The target was an archaeal protein containing a dinitrogenase iron-molybdenum cofactor biosynthesis domain. Its binding site spanned short helices and neighbouring loops, with nonpolar side chains set among many charged ones. The design was a 94-residue helical minibinder. All structures and binding effects described here were computed, and none should be taken as an experimental finding.

Target sequence: MLPSFPFMRFAFATDDGIEFTKEHFGSAKYYLIYECDENKNFKFIEKVENCTGEEEKHGDEKKARNVMKFMEERNVKVFVGAAMGPNIVFIRKRFVPVISRIKRIEEAIEKIDVDEIEKEAEKPFGKERKIIYIKP

Starting binder sequence: GEEEEDEDDEESVQLARRLNRFYYLYRYLRRHGLEDEIEALYADSRPDLEAFARVLGHEPDEENLASVRREFERIADDAAGSDSDEELARKIAA

Computed backbone of the complex, before any changes:
């Protein structure tokens, strides 16, 4: 049986790799995937490109659902962004939604309350995760 | 997990769809200074905004609805340089 608290993966929505995107989470150009270990150290894993569907012109909810599926395949449990927009309504049933008031991702990482996030990540599918904020 | 639980998510997806449309309409109206239309939009969207407040963990009283409004305005301000009018129109229609 695997440990109850394996390393958690976080996706950070960005357009430049430095600051959070100003768009809703699902519309970022890239996502930075970090893994948080049991000592609360964050390790960068990869930067992934979002397939922005300009030619498809899908609504924001469809884009967000595609990102959610993509991130589930990568064992991401936590979404971090400056804005989730209305899609947070269904995102929070599967992922821990974290909204950062801090613009720079590396600064936001320093302020993450991993224990609070772990508690929410343990909830079963369909149970609404608490919305967690990162403040300066 | 391959099964989406479509029934469990349908109500939430539809609320999100209506609120996304509300958000892009708001951005268009605000960009063009259409204040009367903004107030009409908020009035027409009130049931969805009340549902959204509850999602955020708040009773939908006037103070909390004003807070929701300020949050949409903050997000809109952060995105103000994004999207042409044509792009906003497409997002509204989506």
């Amino acid at each position: 049986m695997l440990p109850s608290f394996p390393f958690m993966r976080f996706a950070f929505a960005t357009d430049d790799g430095i600051e959070f995107t100003k768009e809703h989470f699902g519309s970022a150009k890239y996502y930075l995937i970090y893994e948080c270990d049991e000592n609360k150290n964050f390790k960068f894993i990869e930067k992934v490109e979002n397939c922005t569907g300009e030619e498809e012109k899908h609504g924001d909810e469809k884009k967000a659902r595609n990102v959610m599926k993509f991130m589930e395949e990568r064992n991401v449990k936590v979404f971090v962004g400056a804005a989730m927009g209305p899609n947070i309504v269904f995102i929070r049933k599967r992922f821990v939604p974290v909204i950062s008031r801090i613009k720079r991702i590396e600064e936001a990482i320093e302020k993450i309350d991993v224990d609070e996030i772990e508690k929410e990540a343990e909830k079963p599918f369909g149970k609404e995760r608490k919305i967690i904020y990162i403040k300066p | 997990g391959e099964e989406e639980e479509d029934e469990d998510d349908e109500e939430s997806v539809q609320l999100a769809r209506r609120l996304n449309r509300f958000y892009y309409l708001y951005r268009y109206l605000r960009r063009h200074g259409l204040e009367d239309e903004i107030e009409a939009l908020y009035a027409d969207s009130r049931p969805d905004l009340e549902a959204f407040a509850r999602v955020l963990g708040h009773e939908p009283d006037e103070e909390n609805l004003a807070s929701v409004r300020r949050e949409f305005e903050r997000i809109a301000d952060d995105a103000a340089g994004s999207d042409s009018d044509e792009e906003l129109a497409r997002k509204i229609a989506a």

In the starting model, the binder's first helix lay across target P86, V89 and F90 and reached the acidic D60 and E61. The second helix met target residues from P86 to R92, while the third helix and the following loop approached target R101 and E23. Every replacement below was made in the binder.

## Trial 1: L15F and S82T

Relative to the starting design, L15F with S82T made a poorer predicted binder. Binder L15, in the first helix, had rested against target V89, and the loop residue S82 had formed a hydrogen bond with target E23. The variant could not be placed reliably on the target, so its contacts were unknown. Phenylalanine is bulkier than leucine and threonine adds a methyl group beside the hydroxyl, so either might have disturbed the fit. Neither was kept.

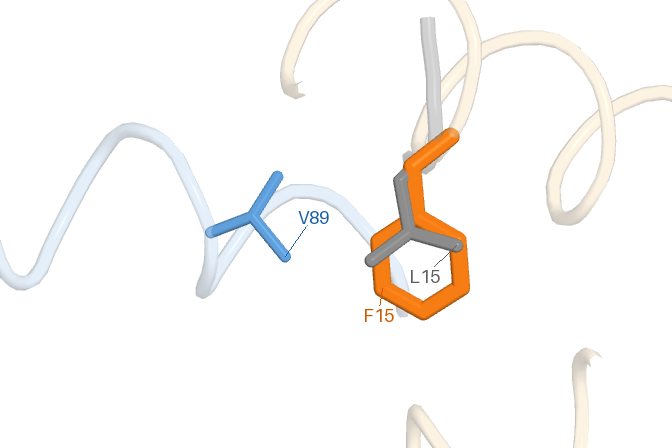
Binder replacement L15F near target V89, with the old side chain in gray, the new one in orange and target residues in blue. These views use one predicted model apiece and draw its polar contacts as dashes; only those that persist from model to model count as bonds in the text.

## Trial 2: N20H

The N20H replacement compromised predicted affinity, and the starting design remained the best so far. Binder N20, in the first helix, had lain against target D60 and P86 while hydrogen bonding to N87. With histidine there, no dependable binding arrangement emerged. Histidine can also form hydrogen bonds, but its ring is larger and holds its polar atoms differently, which suggested that polarity alone was insufficient here.

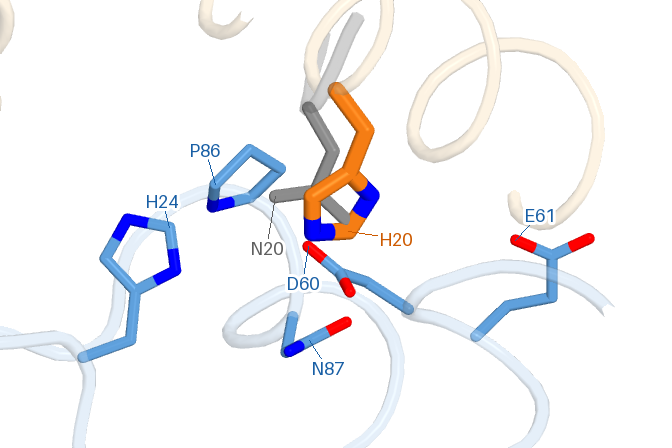
Binder N20H with target H24, D60, E61, P86 and N87.

## Trial 3: V13T and V55T

For the variant carrying V13T and V55T, computed affinity was higher than for the starting design. In the first helix, binder V13 had touched target E61, R65 and F90, whereas T13 formed a hydrogen bond with R65. In the second helix, T55 retained valine's contact with target V89 and its backbone hydrogen bond to R92, although it no longer packed against R92.

Threonine has nearly the shape of valine, with a hydroxyl replacing one methyl group, and that plausibly suited positions bordering charged residues. The two contributions could not be separated, and both replacements were carried forward.

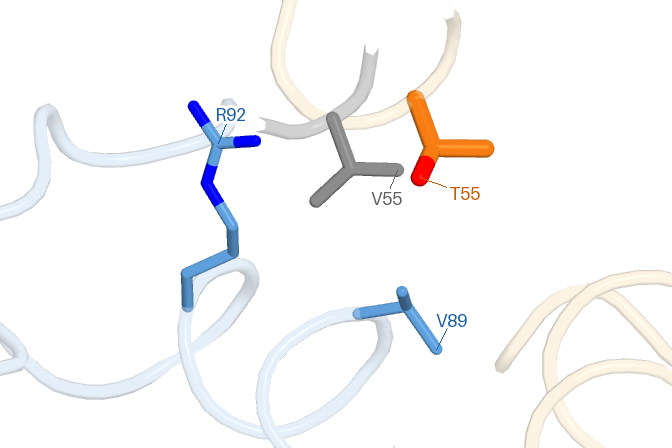
Binder V55T with target V89 and R92.

## Trial 4: D9N and A16P

In the presence of D9N and A16P, modelled binding appeared greatly diminished. Both positions lay in the first helix, where D9 had only grazed target K93 and A16 had sat against P86 and F90. The variant's position on the target was uncertain. Proline lacks the backbone amide hydrogen needed within a helix, making A16P the likelier cause, though the lost charge at position 9 could also have mattered. Both were discarded.

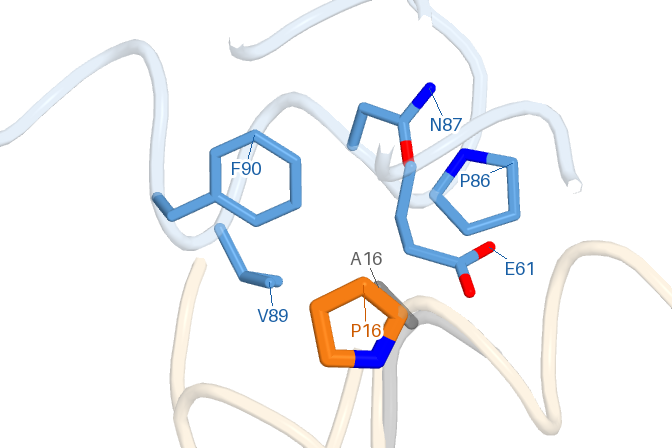
Binder A16P, with the variant laid onto the earlier design's pose, beside target E61, P86, N87, V89 and F90.

## Trial 5: N20R

Compared with the best design so far, N20R was predicted to make a much poorer binder. Asparagine had supplied contact with target P86 and a hydrogen bond to N87, while the arginine variant gave no trustworthy complex. A positive charge might seem attractive near target D60 and E61, but the long side chain probably could not fit where the compact amide had been. N20 stayed.

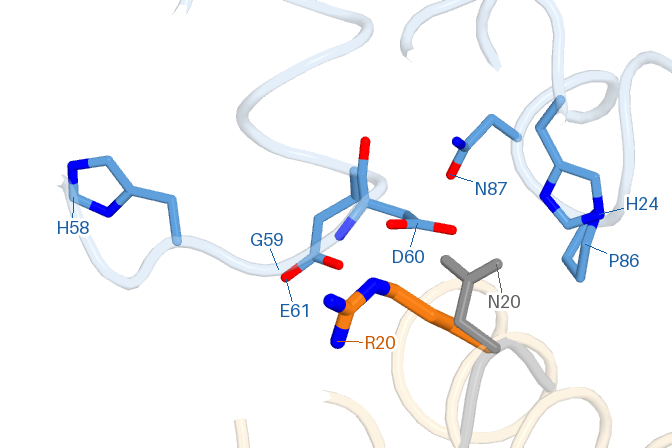
Binder N20R, with the variant laid onto the earlier design's pose, beside target H24, H58, G59, D60, E61, P86 and N87.

## Trial 6: E5L and N20S

Together, E5L and N20S severely compromised predicted affinity and were dropped. Binder E5, early in the first helix, had no consistent partner in the best design so far, whereas N20 engaged target P86 and N87. The variant did not settle into a reliable position. Serine may have been too short to replace asparagine, although an effect of the leucine could not be excluded.

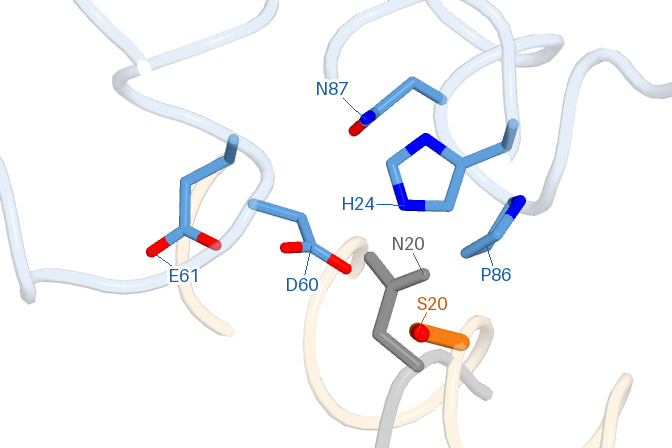
Binder N20S with target H24, D60, E61, P86 and N87.

## Trial 7: Y23E

With Y23E, computed affinity was higher than for the best design so far. Binder Y23, in the first helix, had leaned against target H24, and the new glutamate formed a hydrogen bond with that histidine. A carboxylate is a good acceptor for a histidine ring's NH, and this directed interaction apparently served better than aromatic contact. Since it was the only change, Y23E could take the credit, and it joined T13 and T55.

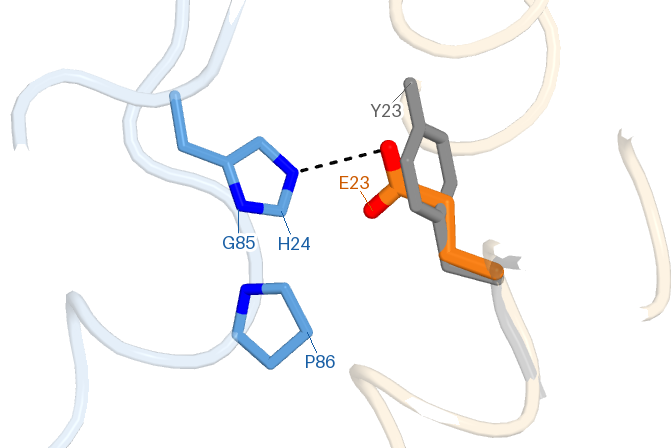
Binder Y23E with target H24, G85 and P86.

## Trial 8: E5M and N20Q

With E5M and N20Q present, predicted binding appeared much weaker, and neither was retained. Binder E5 had again lacked a stable contact, while N20 had touched target D60 and P86 and bonded to N87. No convincing placement was found for the variant. Glutamine keeps asparagine's amide but extends it by one carbon. If position 20 was responsible, even the same chemical group failed at a different reach.

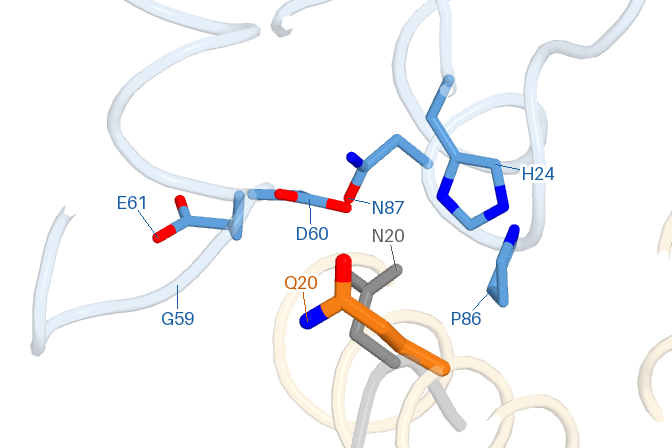
Binder N20Q with target H24, G59, D60, E61, P86 and N87.

## Trial 9: L15W and R74W

L15W with R74W made a far poorer predicted binder than the best design so far. Binder L15 had only brushed target V89, and R74, in the third helix, had stood near the similarly charged target R101. Removing that repulsion might have helped, but the variant could not be positioned with confidence. Either tryptophan may have crowded the interface or disturbed the binder's own helices. Both were set aside.

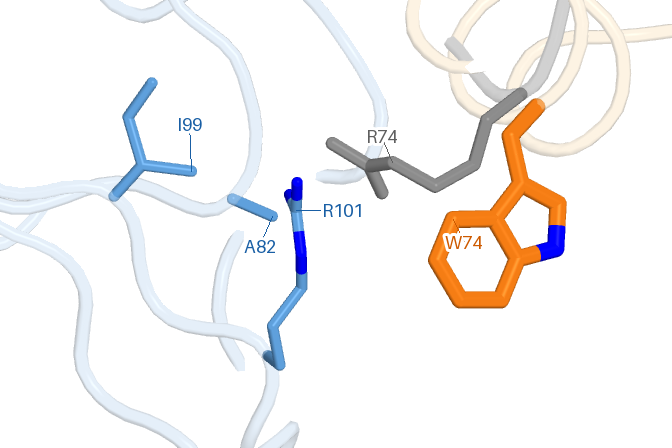
Binder R74W, with the variant laid onto the earlier design's pose, beside target A82, I99 and R101.

## Trial 10: D8E and N20S

The D8E and N20S pair sharply reduced predicted affinity and was not kept. Binder D8, in the first helix, had held target K93 through a salt bridge and a backbone hydrogen bond, but E8 scarcely reached it. Likewise, S20 made only marginal contact with target D60, P86 and N87, and the hydrogen bond was gone. One side chain had grown and the other had shrunk, so the loss could have come from mismatched length at either position.

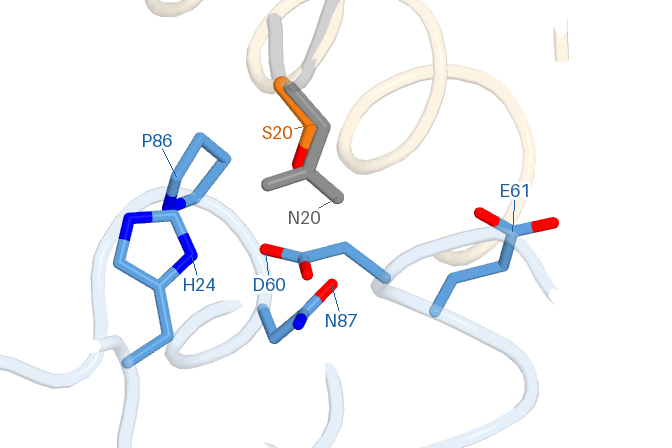
Binder N20S with target H24, D60, E61, P86 and N87.

## Trial 11: L19Y and A79W

For L19Y with A79W, computed affinity was far lower, and the best design so far stood. Binder L19, in the first helix, had nestled against target P86, while A79, in the third, had lain just within reach of target K22 and E23. The variant's binding arrangement was unresolved. Both replacements introduced large rings, so crowding was a reasonable inference, though it could not be assigned to one site.

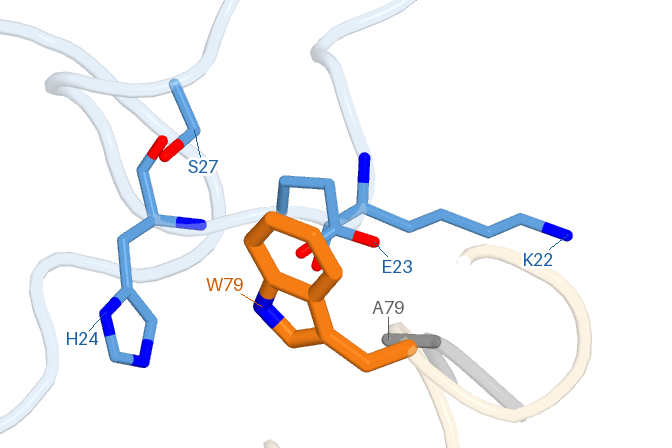
Binder A79W, with the variant laid onto the earlier design's pose, beside target K22, E23, H24 and S27.

## Trial 12: S12D and R74V

In the presence of S12D and R74V, modelled binding appeared diminished, so both were left behind. Binder S12, in the first helix, had touched target V89 and F90 and hydrogen bonded to K93. D12 formed a salt bridge with K93 and kept F90, but lost V89. V74 removed the like-charge pairing with target R101 without finding a steady partner.

Elsewhere, binder K91 gained a salt bridge with target E23, but binder E71, I75 and S82 lost their respective contacts with target R101, A83 and E23. Favorable local changes in charge were apparently outweighed by losses across the interface.

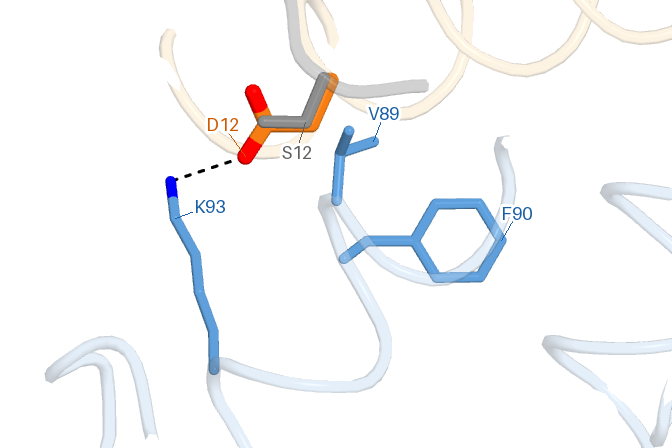
Binder S12D with target V89, F90 and K93.

## Trial 13: D8W

Relative to the best design so far, D8W made a poorer predicted binder. The tryptophan lay against target K93 and F125, but gave up aspartate's salt bridge and backbone hydrogen bond to K93. The added nonpolar contact seemingly did not repay those losses, and D8 was retained.

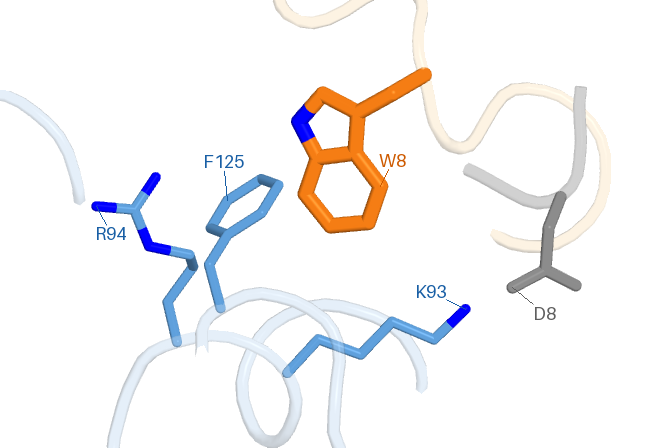
Binder D8W, with the old binder laid onto the new pose, beside target K93, R94 and F125.

## Trial 14: N20I and E23W

The N20I and E23W replacements heavily compromised predicted affinity and were rejected. Binder N20 and E23, about a helical turn apart, had hydrogen bonded to target N87 and H24, respectively. The variant yielded no credible complex. Isoleucine has no polar side-chain group and tryptophan cannot stand in for a carboxylate, so this stretch of helix probably lost both interactions.

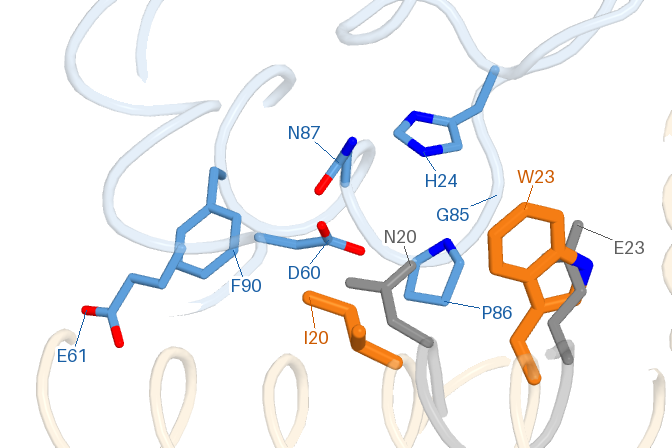
Binder N20I and E23W with target H24, D60, E61, G85, P86, N87 and F90.

## Trial 15: E71M and D83L

For E71M with D83L, computed affinity was far higher than for the best design so far. Binder D83, in the loop after the third helix, had placed its negative charge near target E23. Leucine removed that repulsion and rested against the glutamate instead. In the third helix, M71 surrendered the salt bridge to target R101 and made no lasting contact.

Binder A79 also gained contact with target K22, and binder K91 formed a salt bridge with target D60, while coming close to the positive K63. Binder I75 lost target A83. Relief of repulsion at position 83 was an appealing explanation, but neither replacement was tested alone. Both were carried forward.

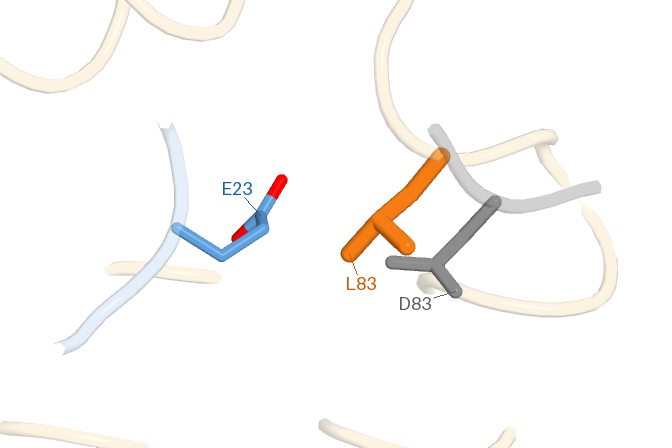
Binder D83L with target E23.

## Trial 16: L83F

With L83F, predicted binding appeared diminished, and leucine stayed. Phenylalanine still lay against target E23, but binder A79 lost its contact with target K22. Both side chains avoid aspartate's repulsion, so the difference probably came from shape, with the larger ring shifting the neighbouring segment.

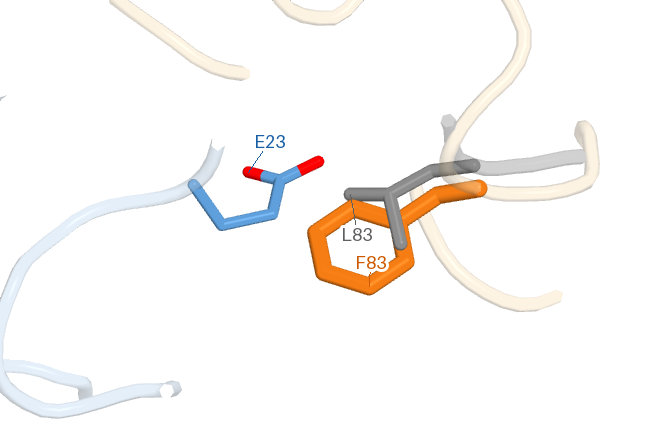
Binder L83F with target E23.

## What the target favored

The best design overall came from trial 15 and carried V13T, Y23E, V55T, E71M and D83L. It was predicted to bind far better than the starting design, with a confidently modelled interface.

Final binder sequence: GEEEEDEDDEESTQLARRLNRFEYLYRYLRRHGLEDEIEALYADSRPDLEAFARTLGHEPDEENLASVRRMFERIADDAAGSLSDEELARKIAA

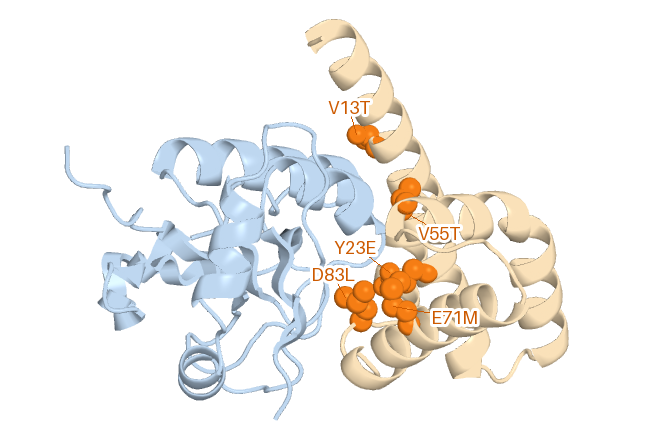
The final complex, with the target in pale blue, the binder in pale orange and side chains that differ from the start as orange spheres.

The predictions favored a nonpolar centre, with binder A16, L19, F52 and F72 gathered around target P86, and A16 and F52 extending to F90 and V89, respectively. Beside it, they favored asparagine at binder position 20, hydrogen bonded to target N87. Every variant that changed this residue fared worse, although only histidine and arginine were tested alone.

Around that centre, the models favored matched polar groups: binder E23 with target H24, T13 with target R65, and S12 with target K93. Binder R17 and Y24 engaged target E61 and D60, while T55 held target V89 and R92. Aspartate was preferred to tryptophan at binder position 8, though its contact with target K93 was not evident in the final model. Near target E23, the favored design had leucine at binder position 83, accompanied by M71.

The predictions argued against proline within the first helix, an acidic side chain facing target E23, and added aromatic bulk, which appeared only in variants that fared worse. Overall, they favored closely fitting side chains, with hydrogen-bonding groups at just the reach of their partners.